The starting design is a 126-residue nanobody modelled against an (S)-ureidoglycine aminohydrolase cupin domain-containing protein from Pseudomonadota. All structures and outcomes described here are computed, not measured.

Target sequence: MTNPAHVIAFETNGAPRATRVDDPALVDAPYDSKSWRCFESTDGRALSGIWEAGPHLERCACDYDEMCHILEGQVRLTDAEGAQRVFGPGDSFVVAAGFVGTWENLTHVRKVFFILTAAAI

Starting design: QVQLQESGGGLVQPGGSLRLSCAASGFTLSGGYSYWVRQAPEKGLEWVSTIVGDEGYTYYKDSVKGRFTVSRDNAKNTLYLQMNSLKPEDAAQYYCAKIPRYIRHLADSPTTKTYRGQGTQVTVSS

Structure prediction before any mutation:
């Protein structure tokens, strides 16, 4: 499939990067995820694509901004003070740099993501 | 070369205190995740405490909250764990660890690789 110059469609027909997350600092129970890293900026500070994983609960502290758009499933974000918000299909949100809390996939989740970091990835 | 070296373990009575240190060389402890895990005999690694980001936000396992304090001295490039009111169940080999920069979508990248020291033993007995 051919796209216009500098237009990058996010597609999942290629092989994903498969990752197991099992570090006890991050999770009490390990989980597997898949990502398709569809775009990376030339300065290495932006990365975007598709991500999916089954249910899990992960401790997070973000020093990057991440825009998420949920395609499938439900996600619960809980901050350090215990405030919670659930997002489902069609929802868009940003987890901004400085977030400390947890990310929980309540179900299998698929999402579009765009991250921006202060320094090259 | 990247190294983490724990020290400060020893034998202590129940209710006593110890301060563990973790000196880092070959990289800086600021940013990312700096954390303590422990391992008792025939058990897996158990997460204890984390200090994260340049602002130094802290997390604790529920069973140590209020008793343990994690801290970081960026000038000395050293991570600390102050352990108060020690209990027999706290006895373990304690390891400090570092994830220099964690980004969920890059969990398999070199920047998210975990470094861990050799550990220091904490024994709690009457």
């Amino acid at each position: 499939m051919t796209n216009p110059a500098h237009v990058i469609a996010f597609e999942t027909n290629g092989a994903p990067r498969a990752t197991r997350v099992d570090d006890p600092a991050l999770v009490d129970a390990p989980y597997d995820s898949k990502s398709w890293r569809c775009f990376e900026s030339t300065d290495g500070r932006a990365l975007s694509g598709i991500w999916e994983a089954g249910p899990h609960l992960e401790r997070c502290a973000c020093d990057y901004d991440e825009m998420c758009h949920i395609l499938e499933g439900q996600v619960r974000l809980t901050d350090a003070e215990g405030a919670q918000r659930v997002f489902g299909p069609g929802d868009s949100f940003v987890v901004a740099a400085g977030f400390v809390g947890t990310w929980e996939n309540l179900t299998h989740v698929r999402k579009v993501f765009f991250i921006l970091t202060a320094a090259a990835i | 070369q990247v190294q983490l070296q724990e020290s400060g373990g020893g034998l202590v009575q129940p209710g006593g205190s110890l301060r563990l240190s973790c000196a880092a060389s070959g990289f800086t402890l600021s940013g990312g995740y700096s954390y303590w895990v422990r391992q008792a005999p025939e058990k897996g690694l158990e997460w204890v405490s984390t200090i994260v980001g340049d602002e130094g936000y802290t997390y604790y396992k529920d069973s140590v909250k209020g008793r343990f304090t994690v801290s970081r001295d960026n000038a000395k490039n050293t991570l600390y764990l102050q352990m108060n009111s020690l209990k027999p169940e706290d006895a373990a080999q304690y390891y400090c660890a570092k994830i220099p920069r964690y980004i969920r979508h890059l969990a398999d990248s070199p920047t998210t690789k975990t470094y861990r020291g050799q550990g220091t033993q904490v024994t709690v007995s009457s």

Numbering runs sequentially along each chain, without an antibody scheme. The binder's CDR3 loop supplies much of the interface: Arg104 pairs with target Glu58, His105 lies against target Trp51 and Phe113, and Asp108 forms salt bridges with target Arg17 and Arg37. Aromatic residues from CDR1, CDR2 and the framework cover the target around Ala25, Ala61 and Val100. Each design is made from the parent sequence, the best so far, which is initially the starting design.

## Design 1

Arg104Ile/Asp108Gln is a predicted loss for binding. Ile104 keeps the backbone hydrogen bond to target Tyr64 but cannot pair with Glu58 or bond to His56. Gln108 replaces two salt bridges with a hydrogen bond to target Arg37. Weaker charge complementarity is a plausible cause.

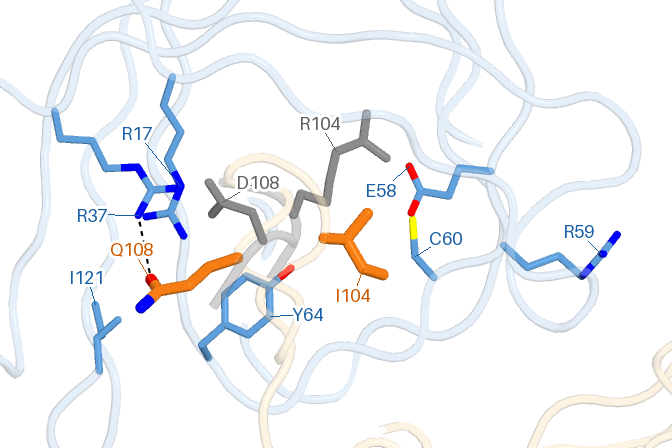
Arg104Ile/Asp108Gln near target Arg17, Arg37, Glu58 and Tyr64, with old side chains gray, new ones orange and target residues blue. Dashes in these pictures mark polar contacts in a single prediction; a bond that most other predictions lack is treated as absent in the text.

## Design 2

With Tyr35Thr/Arg101Glu applied, predicted binding is greatly reduced. In the parent, Tyr35 hydrogen-bonds to target Asp23, and Arg101 to target Thr117 and the Ala119 and Ala120 backbone. Glutamate cannot donate such bonds, but the variant has no reliable placement, so its contacts are unknown.

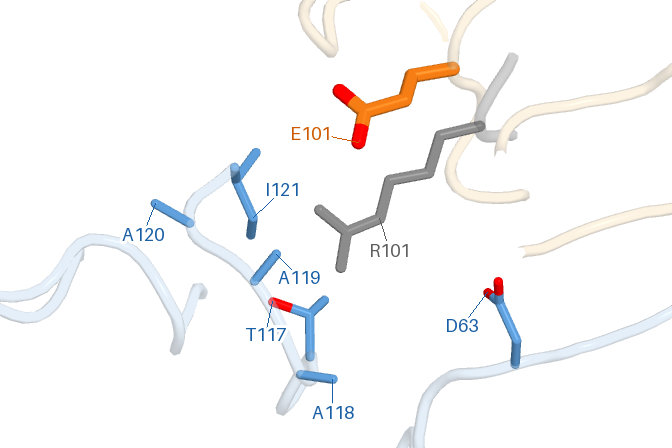
Arg101Glu with target Asp63, Thr117, Ala119 and Ala120.

## Design 3

The binder bearing Tyr35Thr/Tyr102Leu is expected to bind far worse than the parent sequence. The two tyrosines rest on target Ala25 and Leu26 and hydrogen-bond to Asp23 and Glu58, respectively. Losing both rings may undermine this patch, although the new arrangement is uncertain.

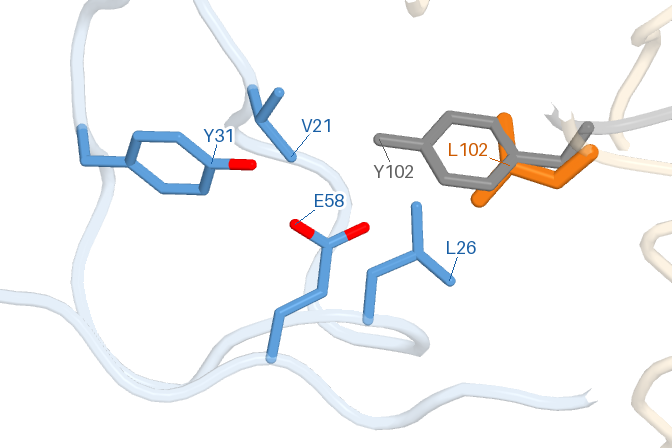
Tyr102Leu with target Val21, Leu26, Tyr31 and Glu58.

## Design 4

Tyr33Val/Asp108Tyr would compromise binding, according to the model. In CDR1, Val33 still touches target Ala61 but loses the backbone hydrogen bond there and the Leu26 contact. Tyr108 gives up both salt bridges and finds no stable partner, which plausibly contributes to the decline.

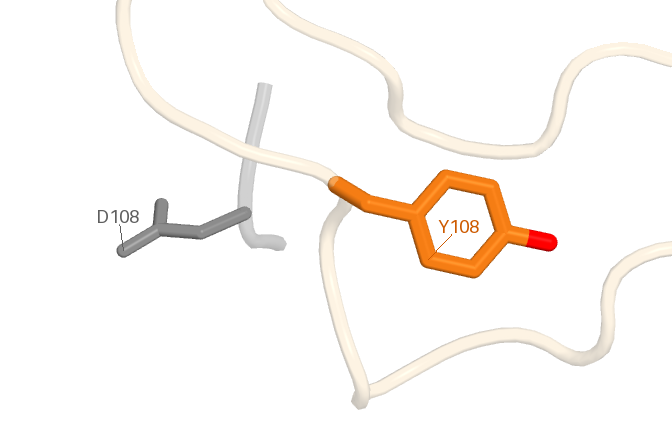
Asp108Tyr, with the old binder overlaid on the new pose and no target residue near enough to draw.

## Design 5

As a result of Tyr33Phe/Arg104Met/Asp108Thr, predicted affinity decreases. Phe33 and Met104 both pack against the target, but without their predecessors' side-chain hydrogen bonds, and Thr108 only grazes target Thr19. Nonpolar contact apparently does not repay the lost hydrogen bonds and salt bridges.

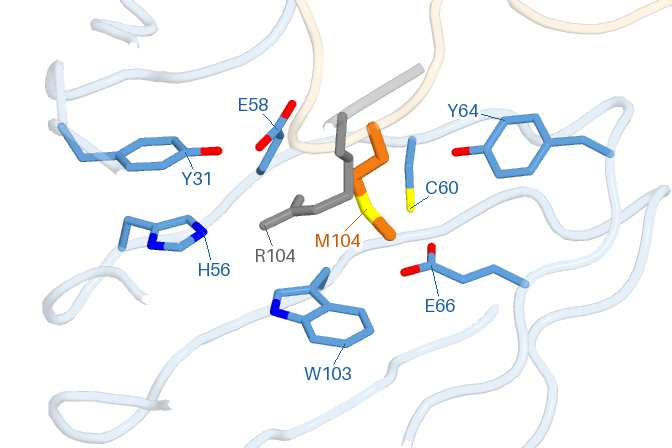
Arg104Met with target His56, Glu58, Cys60 and Trp103.

## Design 6

Tyr33Ile/His105Trp registers as a computed loss for binding. The parent's His105 fits among target Trp51, Lys111 and Phe113 while hydrogen-bonding to Glu66. Tryptophan may be too large for this site, but no dependable structure emerges to show it.

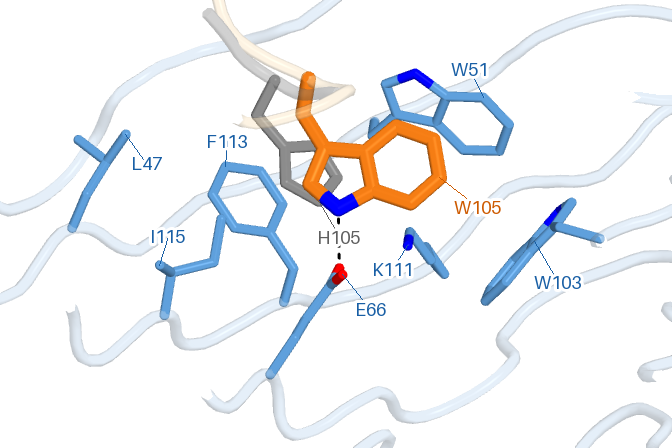
His105Trp with target Trp51, Glu66, Lys111 and Phe113.

## Design 7

With Arg101Phe/Arg104Tyr/His105Asn in place, modelled binding is reduced. Phe101 exchanges hydrogen bonds for packing on target Thr117 and Ile121. Tyr104 bonds to target His56 and Trp103 but offers Glu58 no charge, while Asn105 keeps the bond to target Glu66 and loses Phe113. The new polar contacts seem insufficient compensation.

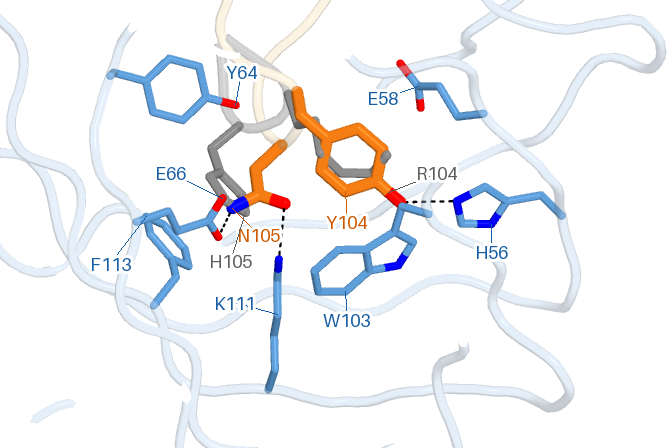
Arg104Tyr/His105Asn with target His56, Glu58, Glu66, Trp103 and Lys111.

## Design 8

The binder carrying Tyr102Val/Asp108Tyr is predicted to hold the target less well than the parent sequence. Val102 loses the hydrogen bond to target Glu58 and scarcely reaches Leu26. Here Tyr108 does find partners, target Arg37, Leu47 and Ile121, but these apparently cannot offset the missing ring and salt bridges.

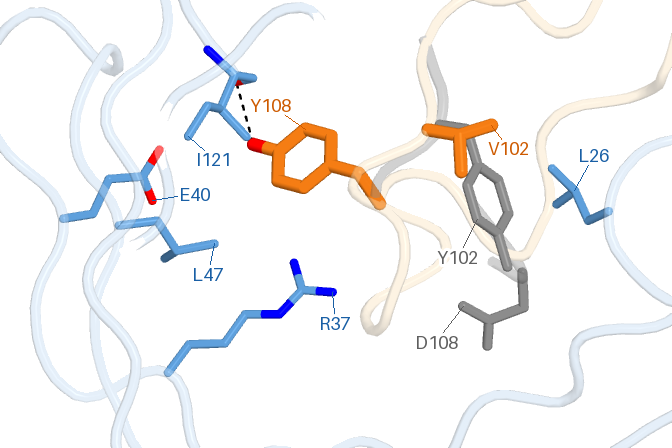
Tyr102Val/Asp108Tyr near target Leu26, Arg37, Leu47 and Ile121, with the old binder overlaid on the new pose.

## Design 9

Making Arg101Tyr/Asp108Tyr would be expected to impair binding. Tyr101 has no lasting target contact, and Tyr108 merely brushes target Gly44. Two charged residues with defined partners thus become largely idle rings, a likely source of the loss.

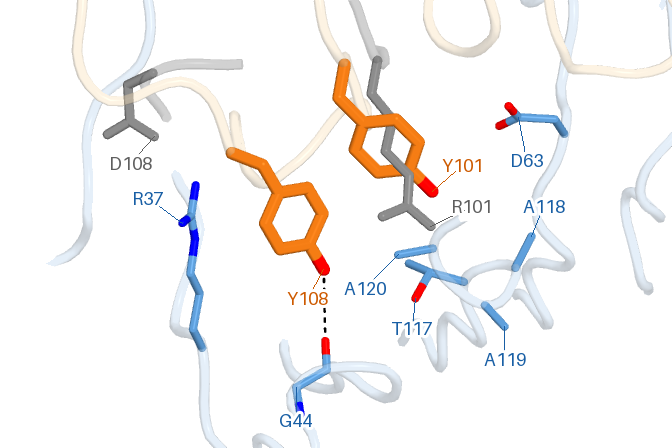
Arg101Tyr/Asp108Tyr with target Arg37, Gly44, Thr117 and Ala119.

## Design 10

Following Thr50Gly/Leu106Asp, computed affinity falls sharply. Thr50 in CDR2 hardly meets the target, whereas Leu106 nestles against target Arg37, Leu47 and Ile121. A carboxylate may suit that partly hydrophobic patch poorly, and glycine may loosen the binder, but the complex is too uncertain to tell.

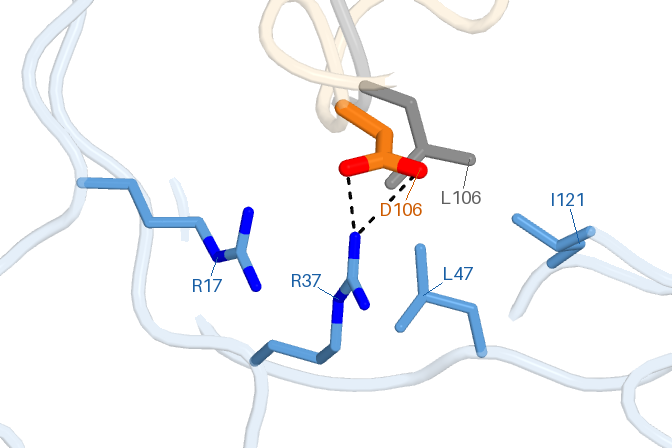
Leu106Asp with target Arg17, Arg37, Leu47 and Ile121.

## Design 11

Tyr33Arg/Arg104Glu is a large predicted loss for binding. The first swap introduces charge where the parent packs against target Leu26 and Ala61, and the second reverses the charge facing target Glu58. Repulsion is a reasonable inference, though the binder cannot be positioned reliably.

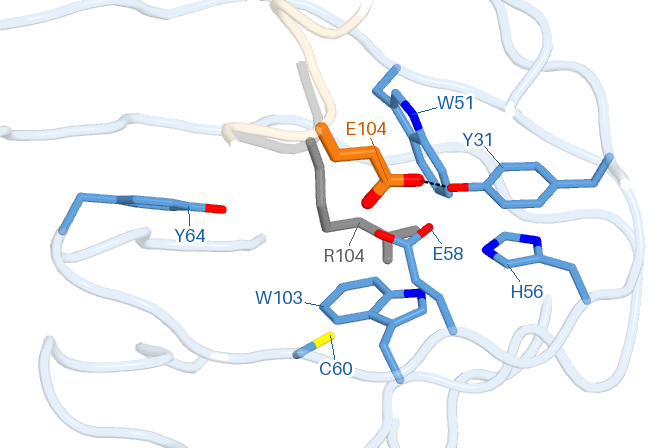
Arg104Glu with target His56, Glu58, Tyr64 and Trp103.

## Design 12

With Tyr35Phe/Tyr59Thr/Arg101Asp applied, binding is expected to weaken. Phe35 stays on target Ala25 without bonding to Asp23, and Thr59 loses hydrogen bonds to the target backbone at Cys60 and Gly101. Asp101 no longer holds the target's C-terminal segment. Each swap removes hydrogen bonds, so their effects cannot be separated.

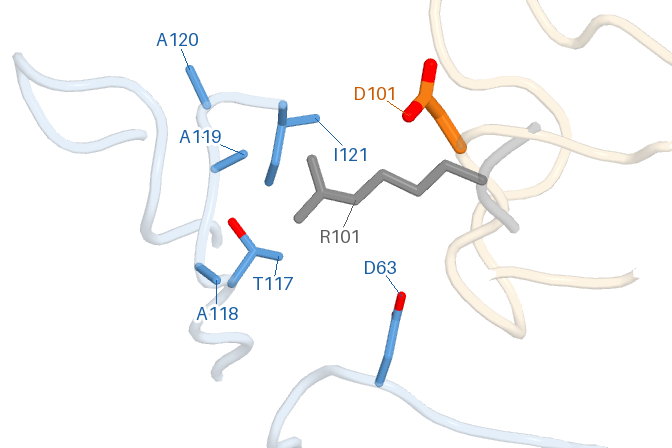
Arg101Asp with target Asp63, Thr117, Ala119 and Ala120.

## Design 13

The binder bearing Tyr102Arg/Arg104Tyr/His105Gln is modelled as binding worse than the parent sequence. Arg102 takes over the salt bridge to target Glu58, but Tyr104 lacks the bonds to target His56 and Tyr64. Gln105 retains target Trp51 and Glu66 while losing Lys111 and Phe113. Relocating the positive charge seems not to reproduce the original fit.

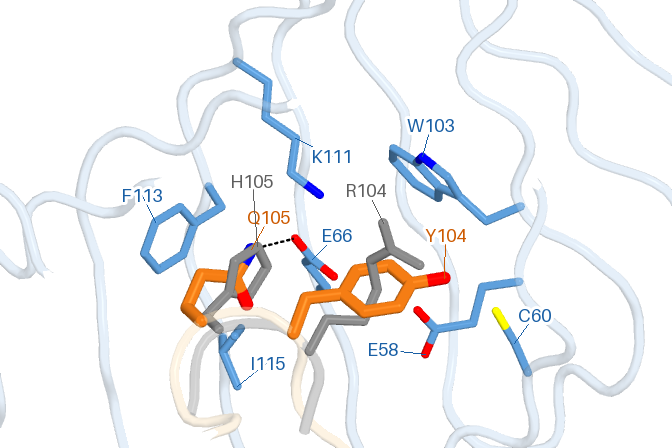
Arg104Tyr/His105Gln with target Glu58, Glu66, Trp103 and Phe113.

## Design 14

His105Arg/Leu106Thr would, by prediction, compromise binding. Arg105 contacts target Cys60 and Tyr64 instead of Glu66 and Phe113, while Thr106 leaves target Arg37, Leu47 and Ile121 for Glu66. The changed partners suggest that this stretch of CDR3 shifts out of its seat.

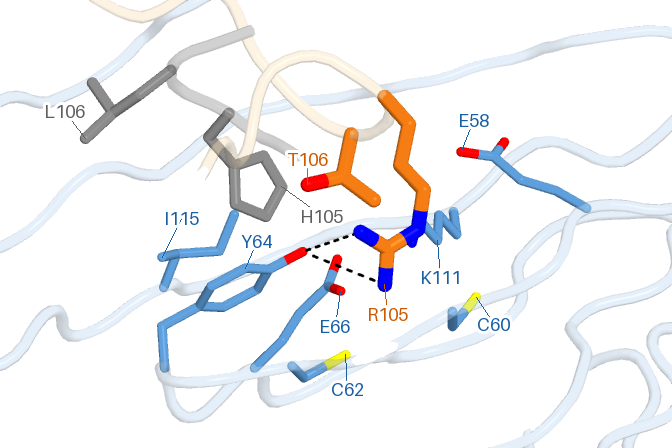
His105Arg/Leu106Thr near target Cys60, Tyr64 and Glu66, with the old binder overlaid on the new pose.

## Design 15

As a result of Tyr33Ala/Val52Ala/Ile99Arg, predicted affinity increases. Ala33 retains only a glancing contact with target Ala61, and position 52 trades that same partner for Val100. Where Ile99 barely reaches target Asp23, Arg99 lies against Leu26, formerly covered by binder Tyr33.

Elsewhere, binder Tyr102 gains packing on target Cys60 and Cys62, binder Leu45 replaces Trp47 against target Pro24, and binder Tyr35 loses its bond to target Asp23. The smaller side chains may make room for arginine and let CDR3 settle closer, although no swap is tested alone. All three carry forward as the new parent sequence.

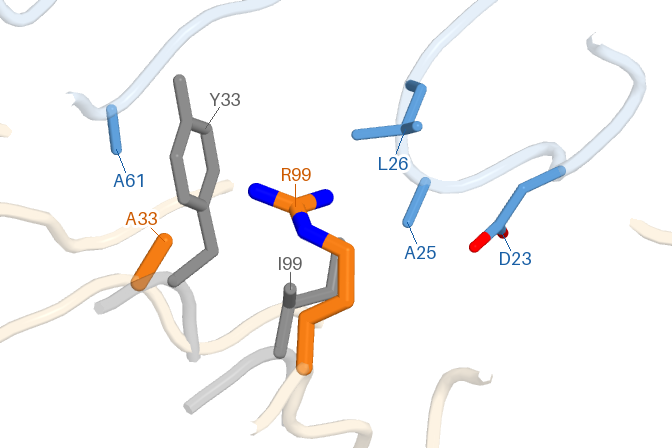
Tyr33Ala/Ile99Arg near target Asp23, Ala25, Leu26 and Ala61, with the old binder overlaid on the new pose.

## Design 16

Tyr57Phe/Tyr59Ile is a predicted gain for binding over the new parent sequence. In that parent, both CDR2 tyrosines touch target Ala80, and Tyr59 also meets target Val100, but neither hydrogen-bonds to the target. Phe57 now covers target Ala80 and Val100, while Ile59 lies against target Arg59 and Ala80. Shedding unused hydroxyls may suit this largely nonpolar patch.

Binder Arg104 also gains contact with target Trp51 and a bond to His56, while losing a salt bridge to Glu66, and binder Asp108 loses its bridge to target Arg37. Both swaps are kept.

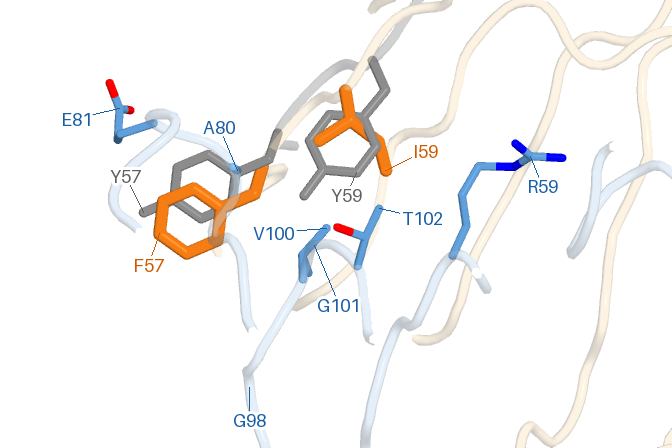
Tyr57Phe/Tyr59Ile with target Arg59, Ala80 and Val100.

## The resulting binder

The best design overall is Design 16, which carries Tyr33Ala/Val52Ala/Tyr57Phe/Tyr59Ile/Ile99Arg. It is predicted to bind far better than the starting design, and its interface is modelled with confidence.

Final sequence: QVQLQESGGGLVQPGGSLRLSCAASGFTLSGGASYWVRQAPEKGLEWVSTIAGDEGFTIYKDSVKGRFTVSRDNAKNTLYLQMNSLKPEDAAQYYCAKRPRYIRHLADSPTTKTYRGQGTQVTVSS

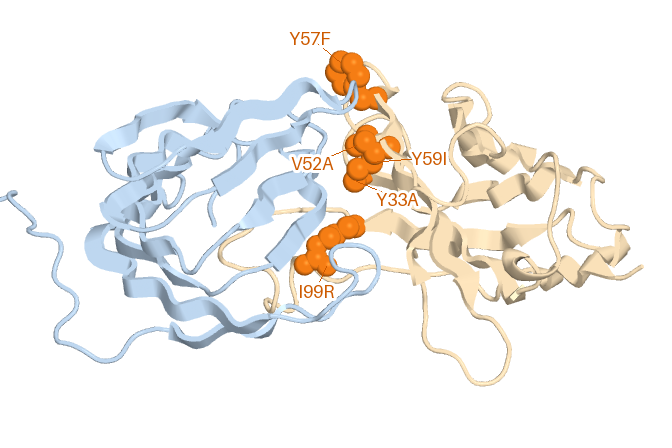
The whole final complex, with the target pale blue, the binder pale orange and side chains that differ from the start as orange spheres.

The predictions favor a CDR3 that complements the target's charges: Arg99 against target Asp23, Arg104 against target Glu58, and Asp108 against target Arg17. They also favor a hydrogen-bond donor, Arg101, for the target's C-terminal backbone, and Tyr102 to combine packing with a bond to target Glu58. Binder position 105 appears to suit a compact polar ring beside target Trp51, Glu66 and Phe113.

Around this core, the favored binder has small residues at 33 and 52, nonpolar ones at 57 and 59, and aromatics at 35 and 47 over target Ala25. The predictions argue against neutralizing or reversing CDR3 charges, enlarging His105, or making Leu106 polar. Because every design combines swaps, these preferences are inferences from combinations rather than isolated effects.